The starting design was an antibody Fv, made of a VH and a VL chain, set against a PIN domain-containing protein from Hyphomicrobiales.

Target sequence: MSADCFIDANVLLYARQIESTPKVERAIAWLRLLAKTQRGCINLQVLNEMTHVLLRKRKDMSASEVFEAIDQLRPLGTTPISEGTAMLARQLRLITAYSWWDCLLLASAIELKCRYFLSEDMHDGHAIEGLTIINPFLHTADKILA

Starting design: VH: EVQLVQSGAEVKKPGASVKVSCKASGYTFTAYFIYWVRQAPGQGLEWIGEIYPANGHKNFNEKFKSRATLTVDTSTSTAYLELSSLRSEDTAVYYCARHELDIYWGQGTLVTVSS VL: DIQMTQSPSSLSASVGDRVTITCKASQNVLMFVAWFQQKPGKAPKGLIRSASRLDSGVPSRFSGSGSGTDFTLTISSLQPEDFATYYCQQDISTVDTFGQGTKVEIK

Computed backbone of the complex, before any changes:
């Protein structure tokens, strides 16, 4: 099985915070595990969302430093949003209460054949089209990836 | 107070096998990889492989893949390295390690292979 | 496999000196580089994880920086207890690799 665990931008942003908090350490631990087992993935929208947030909020980082940080994450995936993905997102928007941007990410995760979607902000445990949303701050990876 | 406590020194003949244990405490054993590293006398660190205790997923240095066996016992929070078909160049200190939060290394296990 | 190349292989320095050790990865390793200190006859000791995160109990004169392929360990003011061998390691790939080590000796 290839990468089956889609990672929301918020989880990646925790991993880049300077201060060491329990959530930061949890996010880093999930990322390392997903990389070493080759189960983690993202898409170009996640990279673009991270770029936007870092440029706006990290006054300590130059634009060049932000782009270097984003380049570090490219091995997790750079799949663009296709017309087919957008069409699936429309269907998800009709049957869920998630935002349009979240529906695009969910659609991309489904298209990439993911089993899990790691997000702090969505409904933990919600199952959609074979994809299960998991809050990585409420679960350790060992029970999901066992 | 994470601790990794390894089994004692071993003396082996060429062709034998050795099994080194690494008992973990102070954290959730199944949540993170345990990896194994060796250091021959006067040499640098050489990665052998790793195991994810929750599901037994393993990654190996290709040099050791045919001779190294990594296992865990989650009921005792213990990881094991078994190295078979020992040769004199396998004489080294063998370490277990974990990287999460803070980095922890076991105290090392000297394995001596002599004719 | 991702090669980790340290520079220099050895250096001589005096107490109070600023010491910089570099580690270059042959491929992108994100921020997943760790640094270790090892004294003769002892197990390695963790210093830095995730490129820049200082392990608990490690003096603040140690710092790490870098991203992607180029990483640096800095000791801002060398102390007598810092004479040791230092290793970098990437731990993001399915095959982890160490640098060859940098021996820091008293001048």
């Amino acid at each position: 099985m290839s990468a089956d665990c889609f990672i929301d931008a918020n989880v990646l942003l925790y991993a880049r915070q300077i201060e060491s908090t329990p959530k930061v350490e949890r996010a880093i631990a999930w990322l390392r595990l997903l990389a070493k087992t080759q189960r983690g993935c993202i898409n170009l929208q996640v990279l673009n969302e991270m770029t936007h947030v870092l440029l706006r909020k990290r006054k300590d980082m130059s634009a060049s430093e932000v782009f270097e940080a984003i380049d570090q994450l490219r091995p997790l995936g750079t799949t663009p949003i296709s017309e087919g993905t957008a069409m699936l997102a429309r269907q998800l928007r009709l049957i869920t209460a998630y935002s349009w941007w979240d529906c695009l990410l969910l659609a991309s995760a489904i298209e990439l054949k993911c089993r899990y979607f790691l997000s702090e902000d969505m409904h933990d445990g919600h199952a959609i089209e074979g994809l299960t949303i998991i809050n990585p701050f409420l679960h350790t990876a060992d029970k999901i990836l066992a | 107070e994470v601790q990794l406590v390894q089994s004692g020194a071993e003396v082996k003949k060429p062709g034998a096998s050795v099994k080194v244990s690494c008992k973990a405490s102070g954290y959730t054993f199944t949540a993170y990889f345990i990896y194994w590293v060796r250091q021959a006398p006067g040499q640098g660190l050489e990665w052998i492989g790793e195991i994810y205790p929750a599901n037994g997923h393993k990654n190996f240095n290709e040099k050791f893949k045919s001779r190294a066996t990594l296992t865990v016992d989650t009921s005792t929070s213990t990881a094991y390295l078994e190295l078979s078909s020992l040769r004199s160049e396998d004489t080294a200190v063998y370490y277990c390690a974990r990287h999460e939060l803070d980095i922890y290394w076991g105290q090392g296990t000297l394995v001596t292979v002599s004719s | 496999d991702i090669q980790m190349t340290q520079s220099p292989s050895s250096l001589s320095a005096s107490v109070g000196d600023r010491v910089t050790i570099t580690c270059k990865a042959s491929q992108n390793v994100l921020m997943f580089v760790a640094w270790f200190q090892q004294k003769p006859g002892k197990a390695p000791k963790g210093l830095i994880r995730s490129a820049s995160r200082l392990d608990s109990g490690v003096p603040s004169r140690f710092s790490g920086s870098g991203s992607g392929t180029d990483f640096t360990l800095t000791i801002s003011s060398l102390q007598p207890e810092d004479f040791a061998t230092y290793y970098c390691q990437q731990d993001i790939s399915t095959v982890d690799t160490f640098g060859q080590g940098t021996k820091v000796e008293i001048k």

All structures and outcomes here were computed, and none was checked by experiment. Numbering runs sequentially along each chain, without an antibody scheme. Binder residues carry the label VH or VL, and unlabelled residues belong to the target.

The Fv sat across a target helix bearing Glu25, Ile28, Arg32 and Lys36. It met Lys36 with VH Glu50 and VL Asp96, Arg32 with VH Glu100 and VL Asp91, and Glu25 with VL Arg49, all through salt bridges. On one flank, CDR-H1 and CDR-H2 covered the target's C-terminal end around Asp142. On the other, CDR-L1 reached toward Gln72.

## Design 1: VL position 96

With VL Asp96→Val, in CDR-L3, the design came out far behind the start in the prediction. The aspartate had formed a salt bridge with Lys36, and with valine there the complex could no longer be modelled with confidence. Valine offers a lysine neither charge nor hydrogen bonds, so the loss of that pairing was the likely cause.

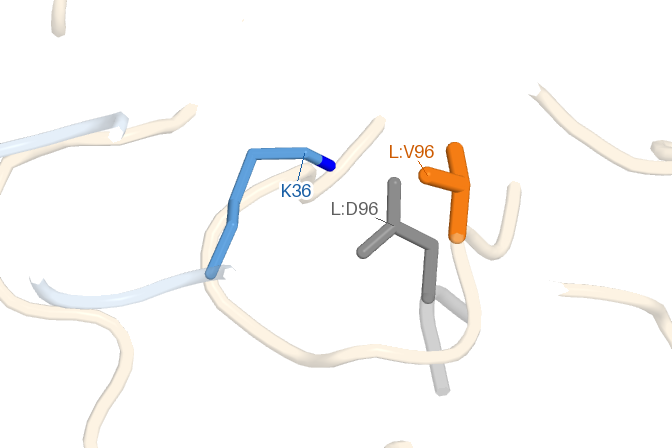
VL Asp96→Val is shown beside Lys36, with the old side chain in gray, the new one in orange and the target in blue. These views use one predicted model apiece and draw its polar contacts as dashes; a bond that most other predictions lack is treated as absent in the text.

## Design 2: VL position 96 again

The modelled interface deteriorated sharply with VL Asp96→Lys, and no dependable pose emerged. A positive charge had replaced the partner of Lys36, which could add repulsion. But neutral valine had fared badly too, so the simplest explanation for both was the missing carboxylate.

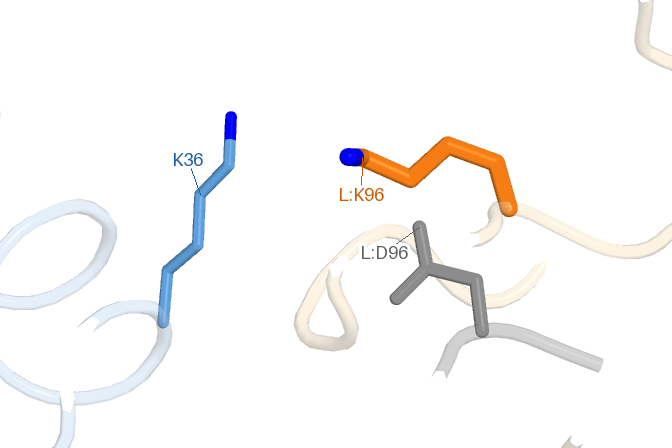
A close-up shows VL Asp96→Lys with the target's Lys36.

## Design 3: VL position 32

VL Phe32→Glu, in CDR-L1, came out behind in the prediction. The ring had rested on Ile28, Leu31 and Arg32, whereas the glutamate made only a salt bridge with Arg32. Elsewhere, VL Arg53 gained a hydrogen bond to Ser20, and VH Thr30 lost its packing against Asp142. Arg32 already had acidic partners, and another apparently could not repay the loss of hydrophobic cover.

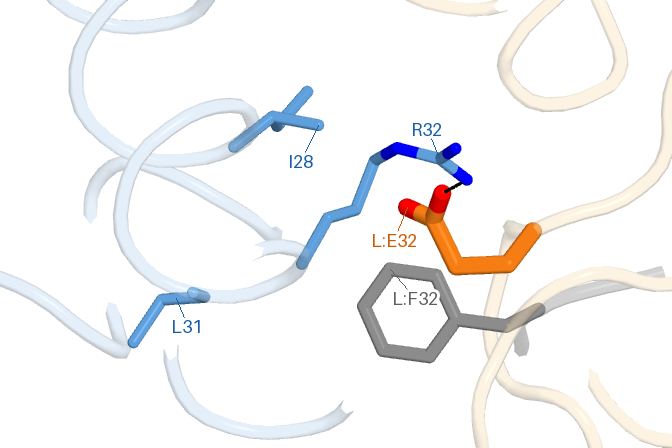
VL Phe32→Glu is drawn with Ile28, Leu31 and Arg32 of the target.

## Design 4: VH position 30 and VL position 32

Combining VH Thr30→Tyr with VL Phe32→Glu put the design far behind, with no reliable placement on the target. Besides giving up the phenylalanine's packing, it removed a CDR-H1 threonine that had touched Asp142 and hydrogen-bonded to it. The glutamate alone had done less harm, so the bulky tyrosine probably added to the damage, although it was never tried by itself.

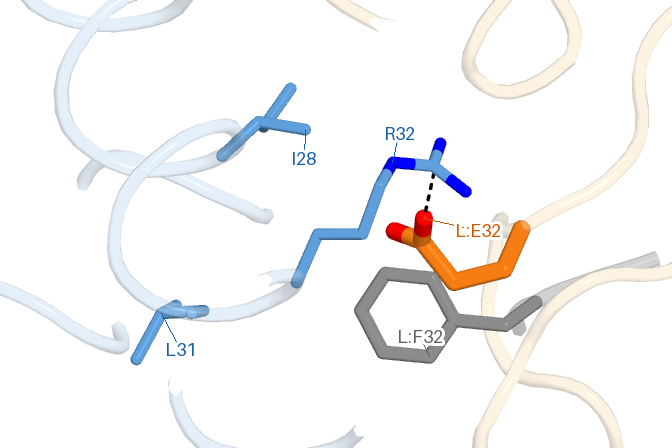
Of the two substitutions, VL Phe32→Glu is shown, with Ile28, Leu31 and Arg32.

## Design 5: VH position 52

After VH Tyr52→Arg, in CDR-H2, the modelled interface deteriorated severely and the pose became uncertain. The tyrosine had lain against Leu33 and Asp142 while hydrogen-bonding to the backbone of Asp142. An arginine might seem a natural partner for an aspartate, but this site appeared to depend more on the ring's shape and its polar tip than on opposite charges.

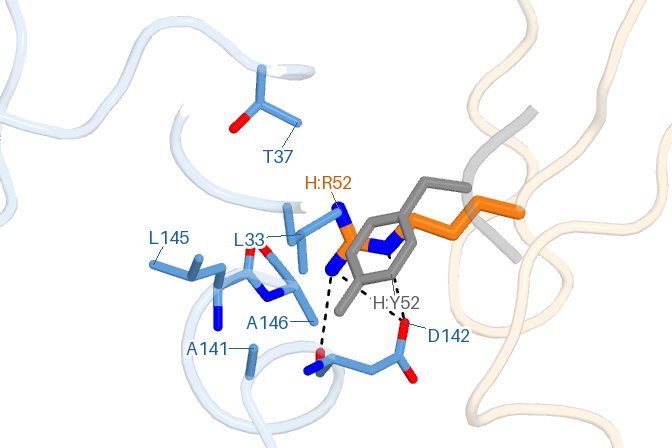
VH Tyr52→Arg appears among Leu33, Thr37, Ala141, Asp142, Leu145 and Ala146.

## Design 6: VL position 94

VL Thr94→Asn, in CDR-L3, finished far behind in the prediction. The threonine had packed against Gln38, and without it the Fv found no convincing position. That modest contact did not explain so large an effect, though the branched threonine may have helped shape the loop.

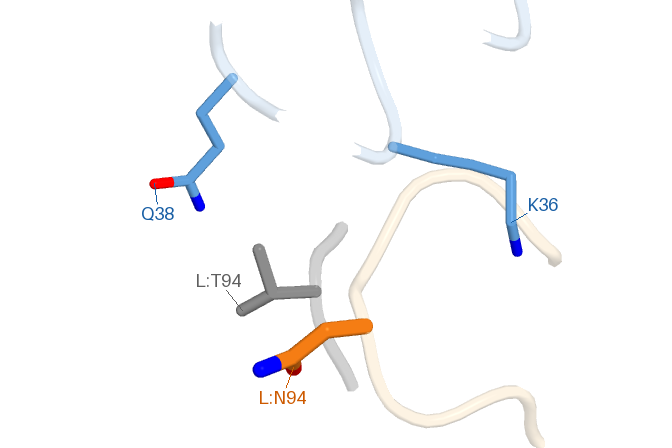
VL Thr94→Asn is shown near the target's Lys36 and Gln38.

## Design 7: VH position 50 and VL position 31

The pair VH Glu50→Gln and VL Met31→His made the modelled interface deteriorate greatly, leaving no trustworthy pose. The glutamate, in CDR-H2, had packed against Lys36 and formed a salt bridge with it. The methionine, in CDR-L1, had only grazed Ala15. The lost charge was the more obvious suspect, but this design could not separate the two effects.

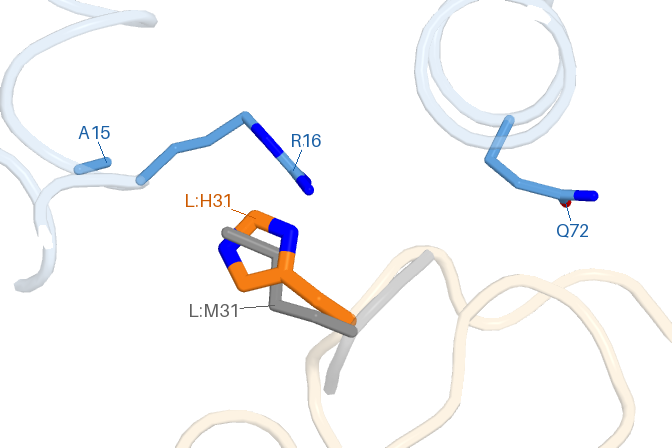
VL Met31→His, one of the two substitutions, is drawn with Ala15, Arg16 and Gln72.

## Design 8: VL position 49

With VL Arg49→Asn, the prediction fell far behind and no longer settled on a credible complex. This framework arginine had made a salt bridge with Glu25. Asparagine is shorter and uncharged, and presumably could not maintain the link. Even a residue outside the CDRs could evidently matter to the interface.

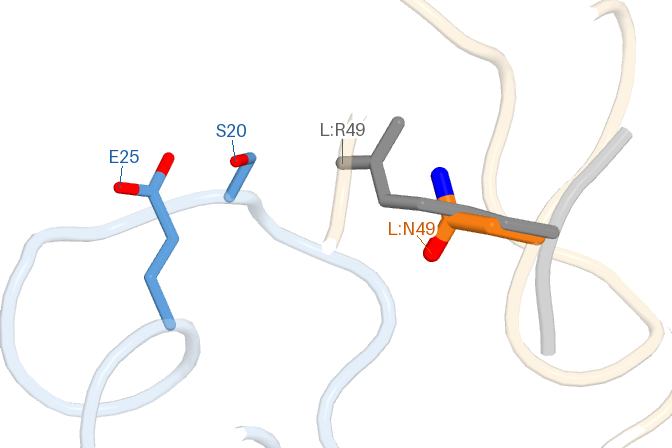
The view shows VL Arg49→Asn with Ser20 and Glu25.

## Design 9: VL position 91

VL Asp91→Pro, in CDR-L3, came out behind the running best, which was still the start. The proline kept the backbone hydrogen bond to Lys36 and added one to Arg32, but the salt bridge with Arg32 was gone. New hydrogen bonds joined VL Arg53 to Ser20 and the backbone of VL Gly68 to Gln72. Meanwhile VH Thr30 let go of Asp142, and VH Phe33 stopped packing on Lys36. The gains on the VL side seemingly did not cover the lost charge pair and the looser VH contacts.

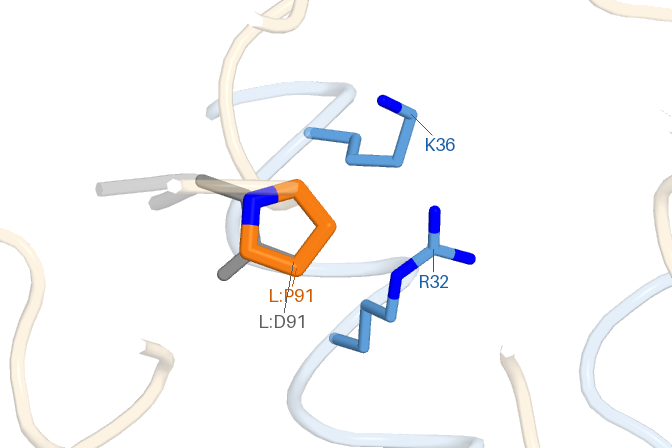
VL Asp91→Pro is seen beside Arg32 and Lys36.

## Design 10: VH position 50

On its own, VH Glu50→Gln landed far behind in the prediction, and the pose was again unreliable. Glutamine has nearly the shape of glutamate but no charge, which pointed to the salt bridge with Lys36 as the important feature. This substitution was enough to account for design 7, leaving the effect of that design's histidine unknown. Taken with the results at VL position 96, it suggested that Lys36 needed both acidic partners.

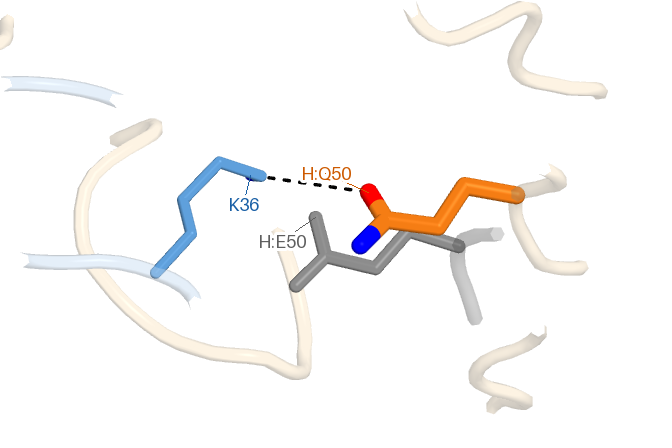
VH Glu50→Gln is shown next to the target's Lys36.

## Design 11: VH position 54 and VL position 93

The modelled interface deteriorated heavily when VH Ala54→Ile was joined by VL Ser93→Tyr, and the Fv could not be placed with any assurance. The alanine, in CDR-H2, had sat against Asp142, while the serine, in CDR-L3, had just brushed Lys36. Both replacements were much larger, so crowding was plausible, but neither could be singled out.

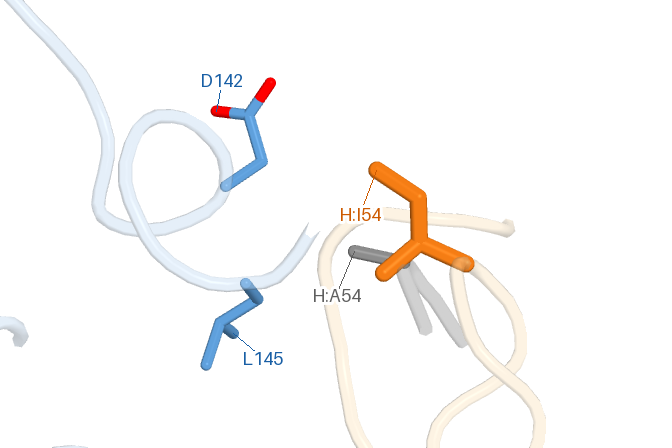
From this pair, VH Ala54→Ile is drawn with Asp142 and Leu145.

## Design 12: VH position 52 and VL position 49

VH Tyr52→Val together with VL Arg49→Tyr came out far behind, again without a well-defined complex. The first removed the ring that had contacted Leu33 and Asp142, and the second removed the charge that had paired with Glu25. Both positions had already proved sensitive to other substitutions, so either could have contributed.

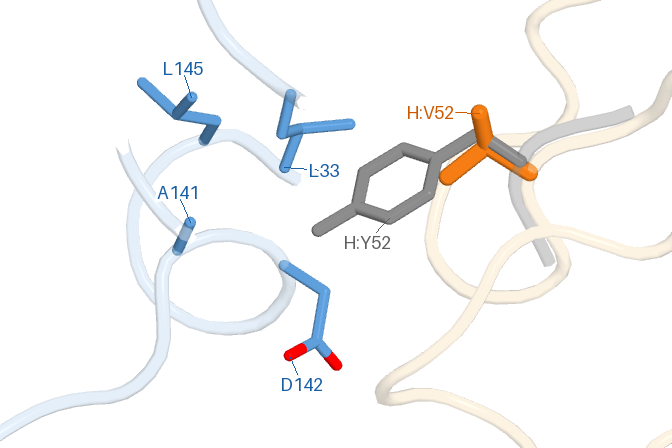
The close-up shows VH Tyr52→Val with Leu33, Ala141, Asp142 and Leu145.

## Design 13: VL position 31

With VL Met31→Phe, the design came out far ahead in the prediction. Where the methionine had hardly reached Ala15, the phenylalanine packed against Ala15, Arg16 and Ile28. VH Asn55 also gained packing on Leu145 and VL Arg53 a hydrogen bond to Ser20, while VH Thr30 lost its packing on Asp142. The broad, rigid ring probably filled an underused patch, and it did so without sacrificing a salt bridge. This design became the running best.

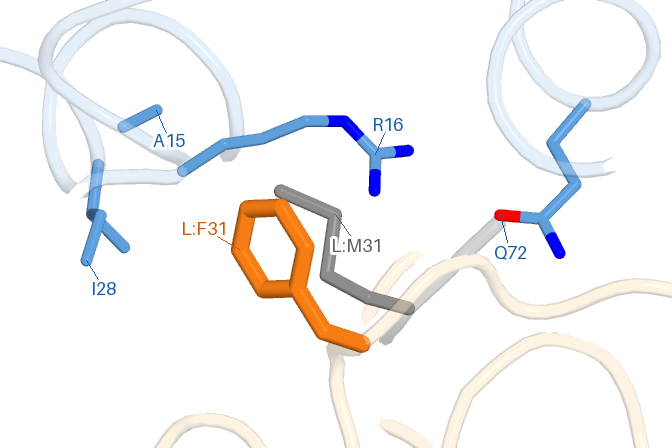
VL Met31→Phe is shown with Ala15, Arg16, Ile28 and Gln72.

## Design 14: VH position 55 and VL position 30

Adding VH Asn55→Leu and VL Leu30→Ile to the new running best improved the modelled interface. In CDR-H2, the asparagine had packed on Leu145, and the leucine reached both Leu145 and Ala146, a sensible match for those nonpolar side chains. In CDR-L1, the isoleucine touched Gln72 and Leu73, just as its predecessor had. The visible change was on the VH side, but neither substitution was tested alone, so the gain belonged to the pair. Both were carried forward with VL Phe31.

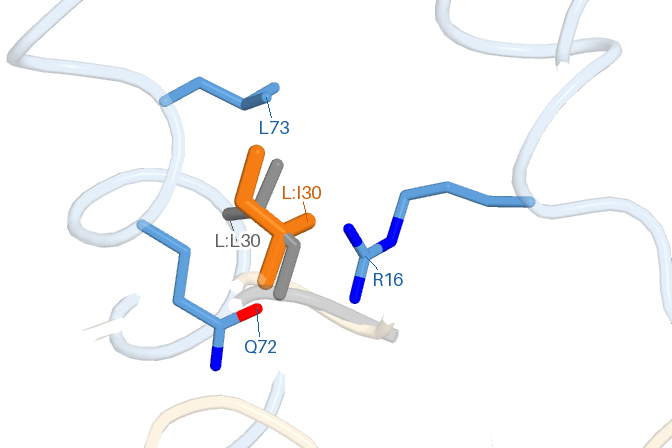
VL Leu30→Ile, one member of the pair, is drawn with Arg16, Gln72 and Leu73.

## Design 15: VH positions 99 and 101

The CDR-H3 substitutions VH His99→Arg and VH Leu101→Gly left the prediction about level with the running best. The histidine had scarcely touched Arg32, and the arginine packed against it, at the price of bringing like charges together. The glycine gave up most of the leucine's contact with Glu25. These effects may have cancelled, or each may have been small. Neither substitution was kept.

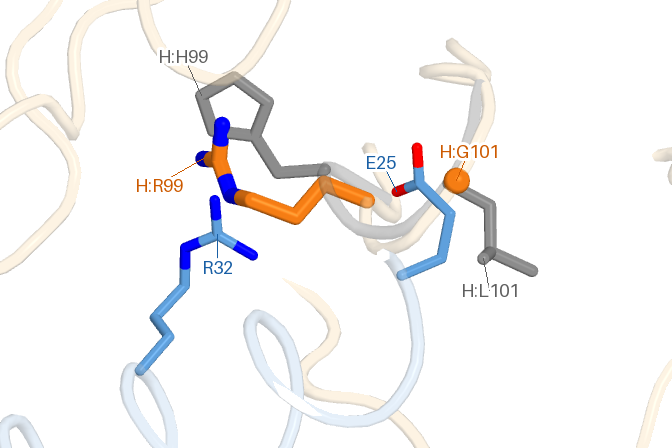
VH His99→Arg and VH Leu101→Gly are shown with Glu25 and Arg32.

## Design 16: VH position 52 and VL position 92

With VH Tyr52→Val and VL Ile92→Phe, the modelled interface deteriorated relative to the running best. The valine kept only a faint contact with Leu33 and lost both the packing and the hydrogen bond at Asp142. In CDR-L3, the isoleucine had touched Arg32 and Ala35, but the phenylalanine touched only Ala35. VH Leu55 picked up Leu33, while VH Thr30 lost its hydrogen bond to Asp142 and VL Phe32 lost Ile28. The thinner contact around Asp142 fitted the earlier results at VH position 52, though the substitutions could not be judged separately.

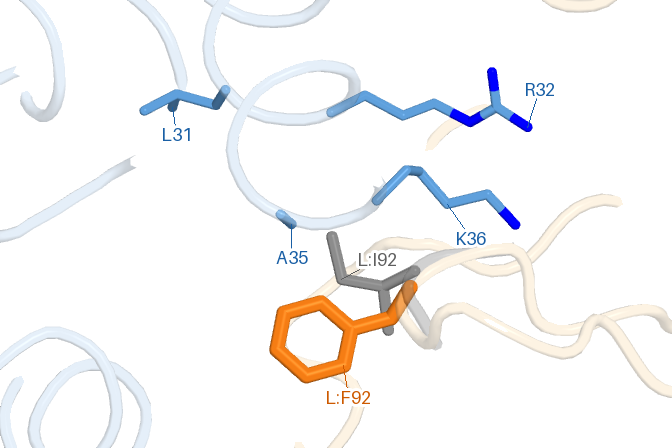
VL Ile92→Phe is shown with Leu31, Arg32, Ala35 and Lys36.

## The overall best and what the target wanted

The overall best was design 14, carrying VL Met31→Phe, VL Leu30→Ile and VH Asn55→Leu. It came out far ahead of the start, with a confidently predicted interface.

Final design: VH: EVQLVQSGAEVKKPGASVKVSCKASGYTFTAYFIYWVRQAPGQGLEWIGEIYPALGHKNFNEKFKSRATLTVDTSTSTAYLELSSLRSEDTAVYYCARHELDIYWGQGTLVTVSS VL: DIQMTQSPSSLSASVGDRVTITCKASQNVIFFVAWFQQKPGKAPKGLIRSASRLDSGVPSRFSGSGSGTDFTLTISSLQPEDFATYYCQQDISTVDTFGQGTKVEIK

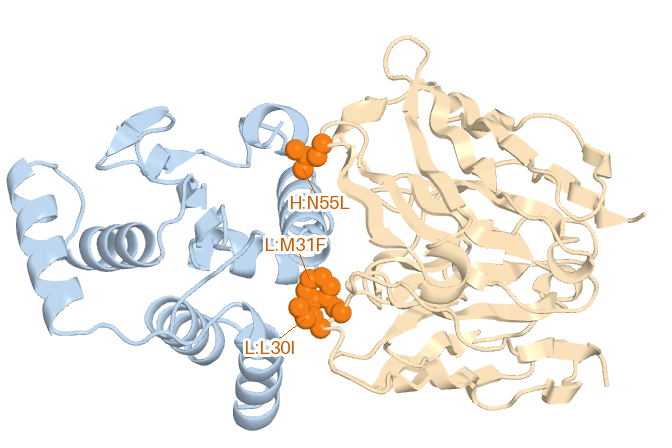
The whole final complex shows the target in pale blue and the binder in pale orange, with side chains that differ from the start as orange spheres.

The predictions favored a binder that matched the charges along the target's helix. That meant acids at VH Glu50 and VL Asp96 for Lys36, an acid at VL Asp91 for Arg32, and the long, basic VL Arg49 for Glu25. VH Glu100 also paired with Arg32 but was never varied.

Around those charges, the predictions favored aromatic packing: VL Phe31 against Ala15, Arg16 and Ile28, VL Phe32 against Ile28, Leu31 and Arg32, and VH Tyr52 against Leu33 and Asp142. The aliphatic VH Leu55 and VL Ile30 were favored as a pair, and threonine was preferred to asparagine at VL position 94.

They disfavored neutralizing or reversing a paired charge, and trading a well-seated ring for a charged side chain. Enlarging VH Thr30, VH Ala54 or VL Ser93 also looked risky, though only in combinations. The largest predicted gain came from leaving the salt bridges intact and placing a ring where the binder had made almost no contact.